The starting design is a 116-residue nanobody set against a YgiT-type zinc finger domain protein from Eubacteriales. All structures and outcomes here are computed predictions, untested by experiment.

Target sequence: MCVYCGGSLEKATTDFVEKIDNYIIVIKNVPCEKCTQCGEEYFSDPVARKIEAILDGIQRISSEITVTVIDYPKAA

Starting binder sequence: QLQLVESGGGLVQAGGSMRLSCAASGSIRYRVMGWHRQAPGKQRELVAAIFGTATRYDDSVKGRFTISRDNTKNTVYLQMNSLKVEDTAVYYCARADGGHYDWDYWGQGTQVTVSS

Backbone model:
């Protein structure tokens, strides 16, 4: 049962996104369970361990991407 | 295996406050954590759960108890205010596997006794 809203969970995949220091890390196609009501995403312990291992090992091993950062309220 | 150790329990007068701590031997990040309690002769019941910033509480403790966590210390807290005699129980910290409240790791518990 979803902690946020109490809704039901269903199997899904998601792109896990985390900002660490000056990096944005994207881990694509991560298995999860997603709340059908609010969309909150939950990970099993084995999946969470893999996410944490990737994040702990990311010292200089990442794909380069272009990211646009806009400060509120200067958005056009 | 993950180990959970509760601390902070003891004797307190009704109306008082107490904070419980649950130290984990491994990461609690990206996991659902919860506090349960078991009063004498009663079934163990979920008191509060936390995932990220989301929290849920049993109706009997809403407004009096606050669950929180510190991921850098792998620690979960339960702040208990306005304690009542019926809050007397052994309090257990637990971790769920995923979001189904499948509690797969439990602490040994800490006794909270509320005297009138």
């Amino acid at each position: 049962m979803c902690v946020y809203c109490g809704g039901s969970l269903e199997k899904a995949t998601t792109d896990f996104v985390e900002k660490i220091d000056n990096y944005i890390i994207v881990i694509k196609n991560v298995p999860c369970e997603k709340c059908t009501q609010c969309g909150e995403e939950y990970f099993s312990d084995p999946v969470a361990r893999k996410i944490e291992a990737i994040l702990d090992g990311i010292q200089r091993i990442s794909s380069e991407i272009t990211v646009t950062v806009i400060d509120y309220p200067k958005a056009a | 295996q993950l180990q959970l150790v509760e601390s902070g329990g003891g004797l307190v007068q009704a109306g008082g406050s107490m904070r419980l701590s649950c130290a984990a031997s491994g990461s609690i990040r990206y996991r659902v954590m919860g506090w349960h309690r078991q009063a004498p002769g009663k079934q163990r019941e979920l008191v509060a759960a936390i995932f990220g910033t989301a929290t849920r509480y049993d109706d009997s403790v809403k407004g009096r108890f606050t669950i929180s966590r510190d991921n850098t210390k792998n620690t979960v807290y339960l702040q208990m205010n306005s304690l009542k005699v019926e809050d007397t129980a052994v309090y257990y910290c637990a971790r769920a596997d995923g979001g189904h409240y499948d509690w797969d790791y439990w602490g040994q518990g800490t006794q909270v006794t509320v005297s009138s």

Numbering runs sequentially along each chain, without an antibody scheme. The binder's CDR1 loop meets a target helix bearing Asp45, Ala48 and Glu52. CDR2 lies against target Val3, Tyr4 and the strand from Glu40 to Tyr42, while CDR3 reaches target Met1, Glu33 and Asp45. This design is the first running best.

Problem: Binder Phe51, in CDR2, rests against target Val3, Glu40 and Tyr42. What happens with tyrosine in place of Phe51?

Solution: The replacement is predicted to be advantageous and is carried forward. Tyrosine keeps those contacts and adds packing and a backbone hydrogen bond with target Glu41. Its hydroxyl probably anchors the ring to the strand.

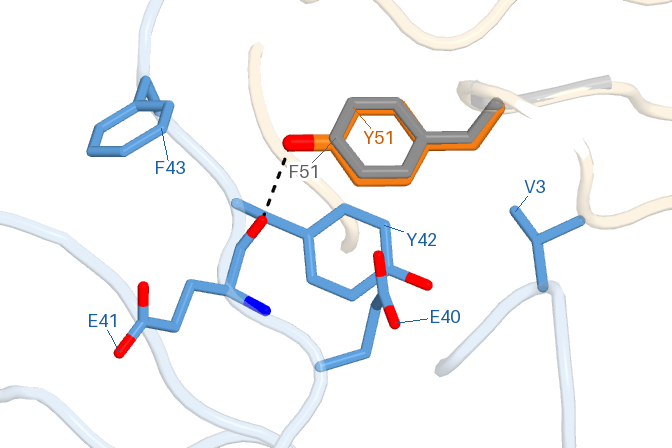
Tyrosine (orange) in place of binder Phe51 (gray), with target Val3 and Glu40 to Phe43 (blue). Only one of the repeated predictions is pictured each time, with dashes for its possible hydrogen bonds; the text follows the consensus of the predictions, so the two can differ.

Problem: Binder Thr55 grazes target Val3, while binder His100 packs against target Leu9 and Glu33, hydrogen bonding to the latter. How does a variant fare with aspartate in place of Thr55 and glycine in place of His100?

Solution: Predicted to be advantageous, it becomes the running best. Both new residues make only faint contact, but binder Thr53 gains hydrogen bonds to target Tyr4. Glycine may let the loops settle differently, though neither replacement can be credited alone.

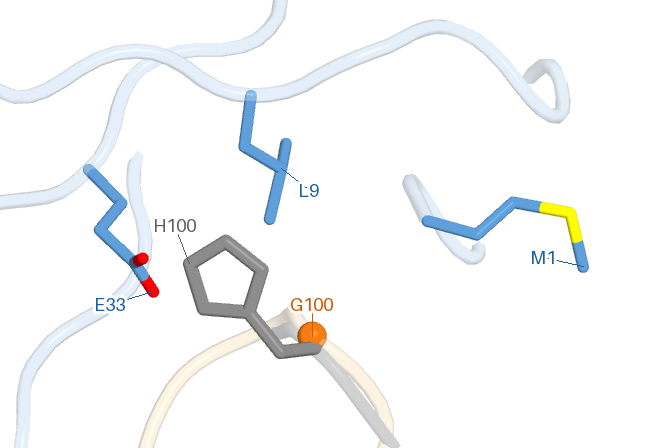
Glycine in place of binder His100, with target Met1, Leu9 and Glu33.

Problem: Binder Tyr30, in CDR1, lies on target Phe16, Glu52 and Leu55; binder Tyr101, in CDR3, covers target Met1 and Val3. What follows from isoleucine in place of Tyr30 and aspartate in place of Tyr101?

Solution: The pair is predicted to be severely damaging. Isoleucine reaches target Ala48 and Ile51 but loses Leu55, while aspartate bonds to the target's Met1 backbone and leaves Val3. Removing both rings probably covers the hydrophobic surface less well.

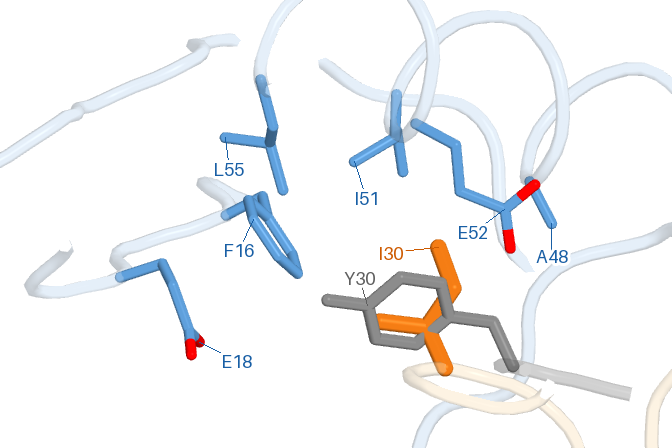
Isoleucine in place of binder Tyr30, with target Phe16, Ala48, Ile51, Glu52 and Leu55.

Problem: What does aspartate in place of Tyr101 do alone, where the binder's ring meets target Met1 and Val3?

Solution: It is predicted to be damaging, though less so than the pair. Aspartate only brushes target Met1, and its charge likely suits this nonpolar patch poorly. The comparison suggests that binder Ile30 adds harm of its own.

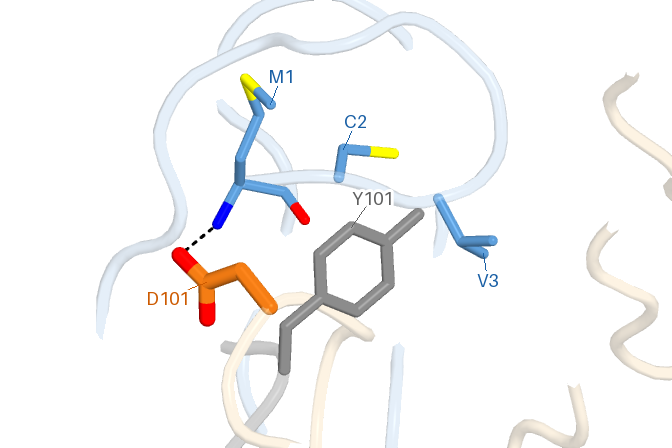
Aspartate in place of binder Tyr101, with target Met1, Cys2 and Val3.

Problem: Binder Ala49 and Gly52, in CDR2, lightly touch target Val3 and Tyr4, respectively. What about tryptophan in place of Ala49 and tyrosine in place of Gly52?

Solution: This variant is predicted to be highly damaging. Tryptophan contacts both target residues and bonds to the Val3 backbone, while tyrosine skims target Phe16 and Phe43. The contacts do not explain the loss; the added bulk may strain CDR2.

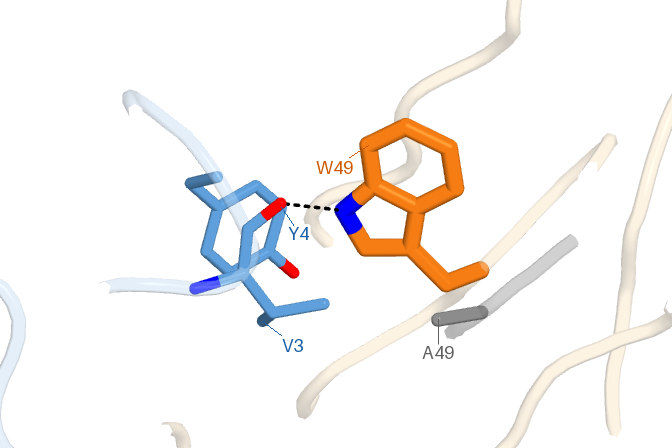
Tryptophan in place of binder Ala49, with target Val3 and Tyr4.

Problem: Binder Tyr30 contacts target Phe16, Glu52 and Leu55, and the backbone of binder Gly99, in CDR3, hydrogen bonds to target Met1 and Glu33. How do valine in place of Tyr30 and phenylalanine in place of Gly99 fare?

Solution: Together they are predicted to be severely damaging, and the binder cannot be placed reliably. Lost aromatic packing, a crowded CDR3 or both could be responsible.

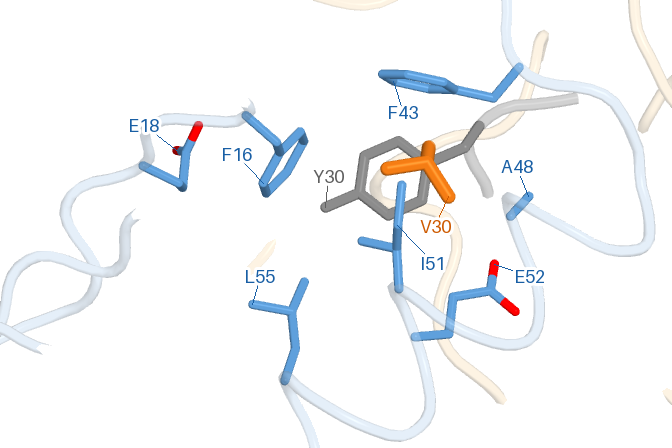
Valine in place of binder Tyr30, with target Phe16, Glu52 and Leu55.

Problem: In CDR2, binder Ile50 scarcely reaches target Val3, and binder Thr53 hydrogen bonds to target Tyr4. What comes of valine in place of Ile50 and isoleucine in place of Thr53?

Solution: The changes are predicted to be tolerated, with no clear gain, so the running best stands. Valine remains peripheral, and isoleucine packs against target Tyr4, perhaps offsetting the lost hydrogen bonds.

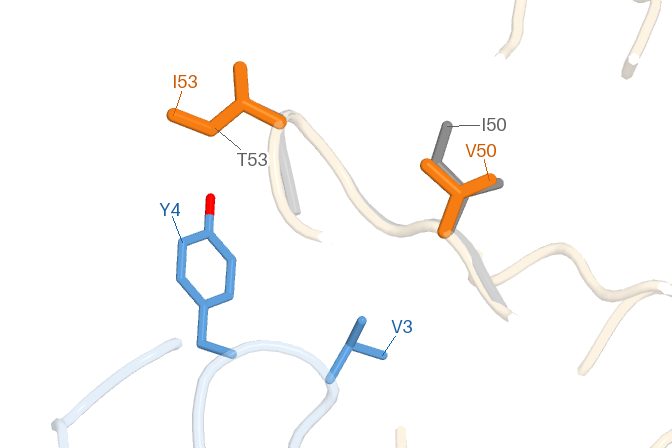
Isoleucine in place of binder Thr53 and valine in place of Ile50, with target Val3 and Tyr4.

Problem: Binder Ala49 grazes target Val3, and binder Ala54 sits against target Val3 and Tyr4. What is the effect of isoleucine in place of Ala49 and leucine in place of Ala54?

Solution: The pair is predicted to be advantageous, and both are kept. Isoleucine packs against target Val3, and leucine spans target Tyr4 and Glu40. Binder Thr53 loses its hydrogen bonds, but binder Arg56 bonds to the target backbone at Val3 and Tyr4. The larger aliphatic groups plausibly fill space that alanine leaves open.

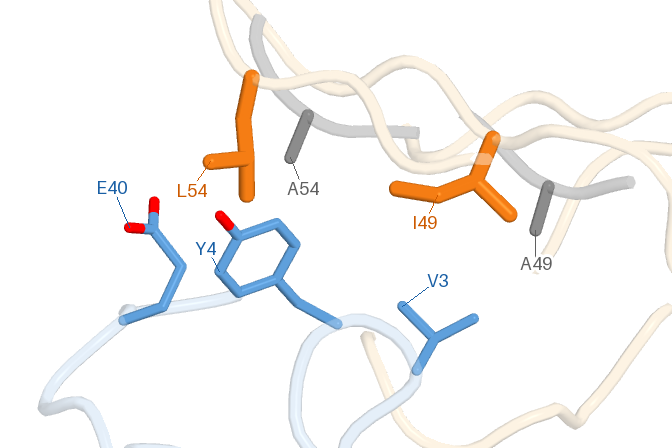
Leucine in place of binder Ala54 and isoleucine in place of Ala49, with target Val3, Tyr4 and Glu40.

Problem: Binder Tyr30 still lies across target Phe16, Glu52 and Leu55. How does asparagine in place of Tyr30 compare?

Solution: This single replacement is predicted to be severely damaging. Asparagine retains only target Phe16. A short polar side chain apparently cannot bridge strand and helix as the ring does.

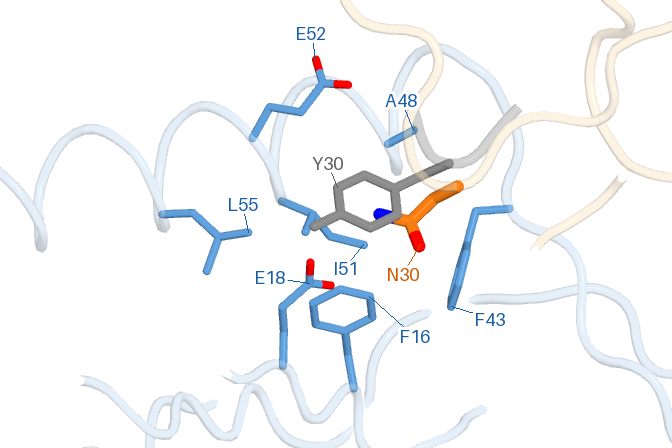
Asparagine in place of binder Tyr30, with target Phe16, Glu52 and Leu55.

Problem: Binder Arg31 forms salt bridges with target Asp45 and Glu52, touches Ala48 and lies near the target's positive Arg49. Binder Asp97 bonds to the target's Asp45 backbone. What happens with tyrosine in place of Arg31 and asparagine in place of Asp97?

Solution: The variant is predicted to be advantageous and becomes the running best. Tyrosine packs against target Asp45 and Ala48 and hydrogen bonds to Asp45. Asparagine keeps the backbone bond and adds target Ser44, while binder Gly98 gains a backbone bond with target Phe43. Better packing and less repulsion at these positions may outweigh the lost salt bridges.

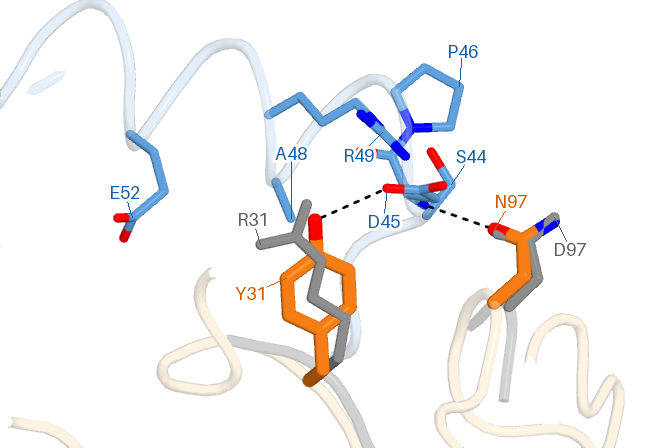
Tyrosine in place of binder Arg31 and asparagine in place of Asp97, with target Ser44, Asp45, Ala48, Arg49 and Glu52.

Problem: Binder Tyr51 lies along target Glu40 to Tyr42, and binder Arg56 engages target Tyr4 and the Val3 backbone. What about glutamate in place of Tyr51 and tryptophan in place of Arg56?

Solution: The combination is predicted to be highly damaging, leaving no dependable arrangement of the complex. Glutamate may be repelled by the acidic strand, and tryptophan may fail to reproduce arginine's backbone bond.

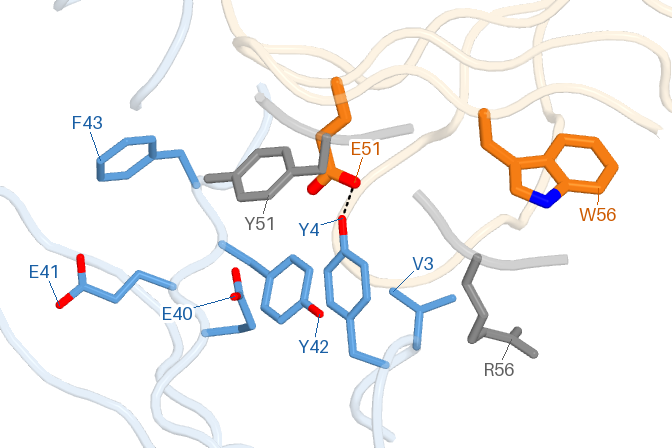
Glutamate in place of binder Tyr51 and tryptophan in place of Arg56, with target Val3, Tyr4 and Glu40 to Phe43.

Problem: Binder Tyr30 now touches target Phe16, Ile51, Glu52 and Leu55, and binder Gly99 bonds through its backbone to target Val3 and Glu33. How do tryptophan in place of Tyr30 and leucine in place of Gly99 fare?

Solution: They are predicted to be severely damaging, and the binder's position becomes uncertain. Either larger side chain might crowd the interface, so tryptophan cannot be judged separately.

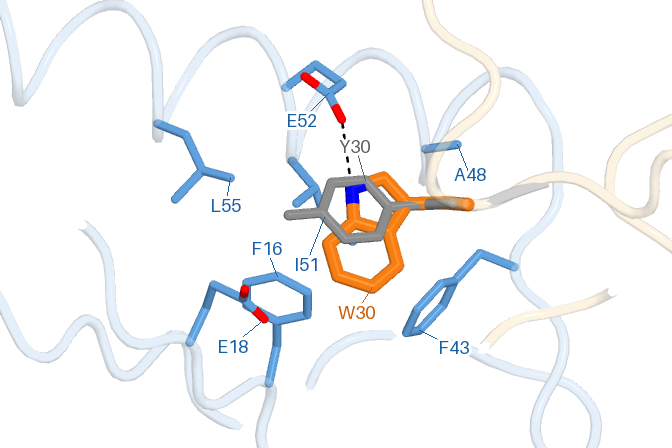
Tryptophan in place of binder Tyr30, with target Phe16, Ile51, Glu52 and Leu55.

Problem: Binder Val32, in CDR1, nestles against target Val3 and Tyr42, and binder Leu54 against target Tyr4 and Glu40. What follows from isoleucine in place of Val32 and alanine in place of Leu54?

Solution: The result is predicted to be strongly damaging. Isoleucine keeps valine's partners, and alanine trades target Glu40 for Val3. Binder Tyr30, Arg56 and Asn97 each lose some packing, which may reflect a shift across the interface.

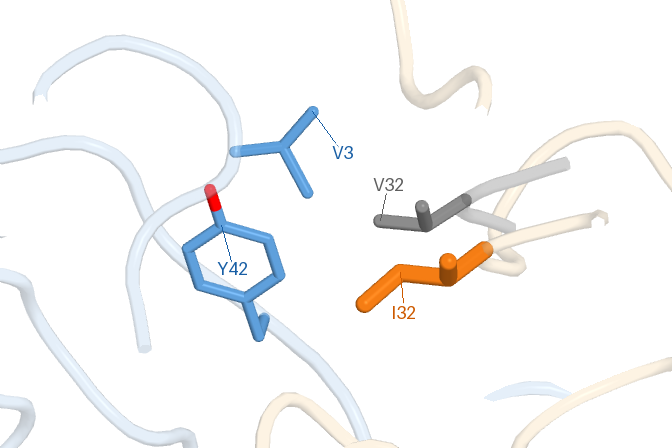
Isoleucine in place of binder Val32, with target Val3 and Tyr42.

Problem: Binder Tyr51 packs along target Glu40 to Tyr42 and bonds to the Glu41 backbone. What does arginine in place of Tyr51 do?

Solution: Arginine is predicted to be severely damaging, and no trustworthy placement emerges. Despite the nearby glutamates, positive charge seems a poor substitute for the ring's fit and backbone bond.

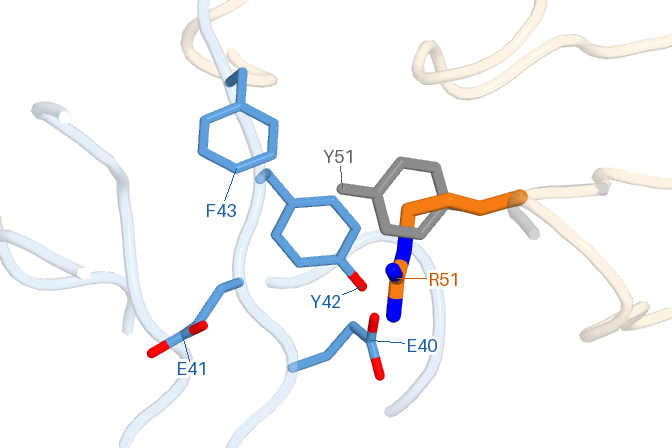
Arginine in place of binder Tyr51, overlaid on the earlier design's pose, with target Glu40 to Phe43.

Problem: Binder Tyr31 touches target Ala48 and hydrogen bonds to Asp45, while binder Tyr51 holds the target strand around Glu41. What comes of leucine in place of Tyr31 and tryptophan in place of Tyr51?

Solution: This pair is predicted to be highly damaging. Leucine keeps the packing without the hydrogen bond. Tryptophan bonds to target Glu40 instead of the Glu41 backbone and reaches target Tyr4, which binder Leu54 releases. Losing either tyrosine's hydrogen bond could contribute.

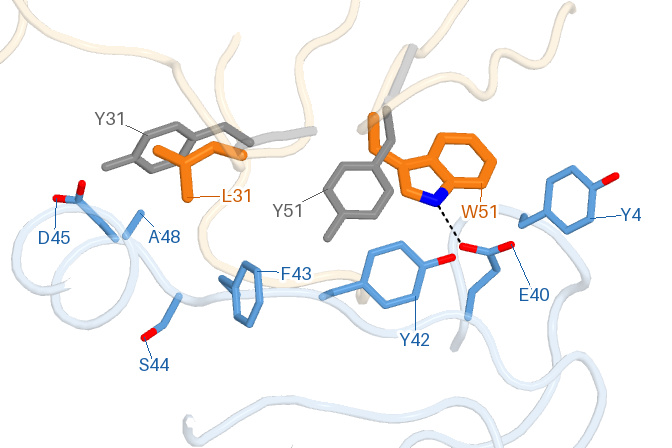
Tryptophan in place of binder Tyr51 and leucine in place of Tyr31, with target Tyr4, Glu40, Tyr42, Asp45 and Ala48.

Problem: Binder Tyr101 now rests on target Val3. How does phenylalanine in place of Tyr101 compare?

Solution: It is predicted to be tolerated, leaving the running best unchanged. Phenylalanine covers target Met1, Cys2 and Val3, suggesting that the ring matters here and the hydroxyl is dispensable.

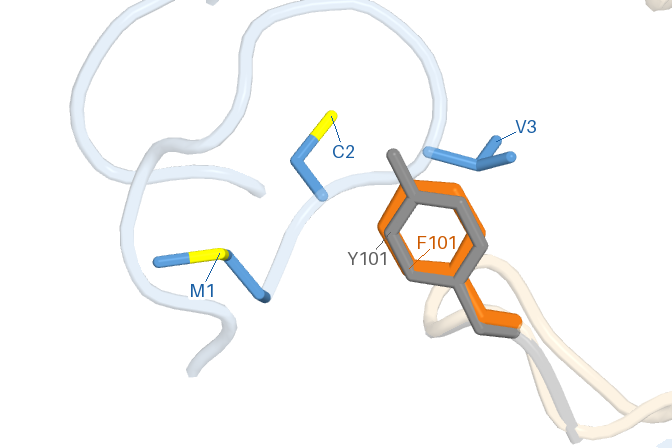
Phenylalanine in place of binder Tyr101, with target Met1, Cys2 and Val3.

Problem: Binder Asn97 meets target Ser44 and the Asp45 backbone, and binder Gly99 bonds to target Val3 and Glu33. What happens with tryptophan in place of Asn97 and isoleucine in place of Gly99?

Solution: Predicted to be severely damaging, the variant yields no reliable complex. Every variant enlarging binder Gly99 fares this way, hinting at limited room, although each also carries another replacement.

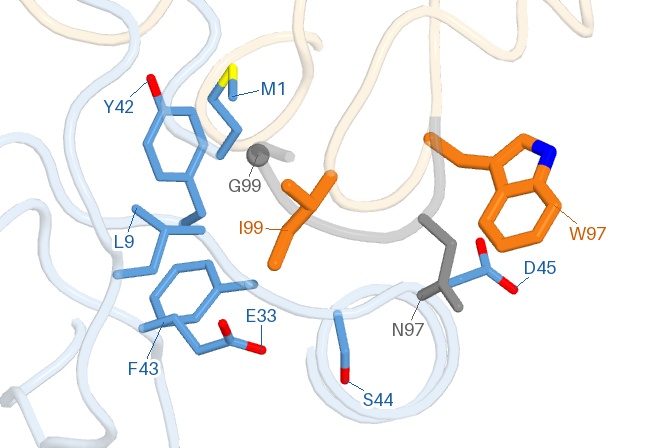
Isoleucine in place of binder Gly99 and tryptophan in place of Asn97, with target Met1, Glu33, Ser44 and Asp45.

Problem: Binder Tyr31 contacts target Asp45 and Ala48, and binder Tyr101 contacts target Val3. What about arginine in place of Tyr31 and aspartate in place of Tyr101?

Solution: The combination is predicted to be damaging. Arginine regains its salt bridges but again approaches target Arg49, while aspartate hardly reaches target Met1. Given its earlier showing alone, aspartate could account for the loss.

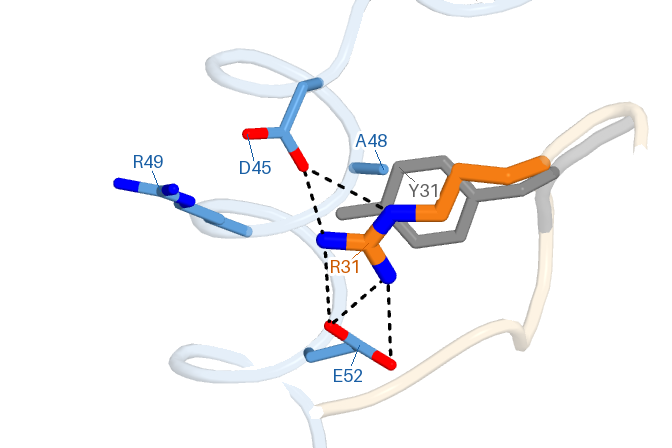
Arginine in place of binder Tyr31, with target Asp45, Ala48, Arg49 and Glu52.

Problem: Binder Leu54 spans target Tyr4 and Glu40. What is the effect of glycine in place of Leu54?

Solution: Glycine is predicted to be damaging. Its backbone hydrogen bonds to target Tyr4, but this probably cannot repay leucine's lost packing. The larger loss with binder Ala54 and Ile32 together therefore casts suspicion on Ile32.

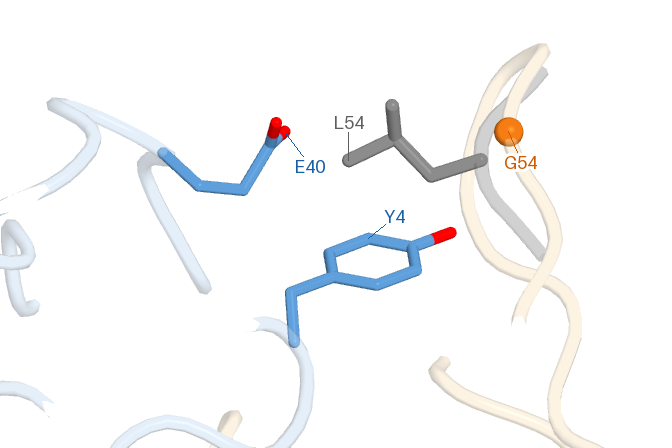
Glycine in place of binder Leu54, with target Tyr4 and Glu40.

The best design overall carries the replacements Tyr31, Ile49, Tyr51, Leu54, Asp55, Asn97 and Gly100. It is predicted to be far better than the start, with a confidently modelled interface.

Final binder sequence: QLQLVESGGGLVQAGGSMRLSCAASGSIRYYVMGWHRQAPGKQRELVAIIYGTLDRYDDSVKGRFTISRDNTKNTVYLQMNSLKVEDTAVYYCARANGGGYDWDYWGQGTQVTVSS

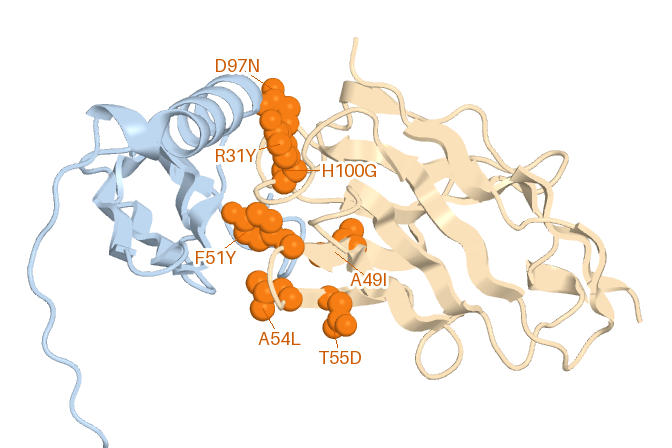
The final complex, with the target pale blue, the binder pale orange and side chains differing from the start as orange spheres.

The predictions favor a binder anchored by aromatic rings: Tyr30 between target Phe16 and the helix, Tyr51 bonding to the target's Glu41 backbone, and tyrosine or phenylalanine at binder position 101 over target Val3. They also favor binder Leu54 against target Tyr4 and Glu40. With support only from paired replacements, they prefer binder Ile49 beside target Val3, neutral hydrogen-bonding side chains at binder positions 31 and 97 near target Asp45, and retention of binder Val32, Arg56 and Gly99.

They disfavor smaller, nonaromatic side chains at binder position 30, charge at 51, glycine at 54 and aspartate at 101. Less certainly, they argue against large rings at binder positions 49 and 52 and added bulk at 99. Although this target surface bears several acidic residues, close packing and backbone hydrogen bonds appear to serve it better than added positive charge.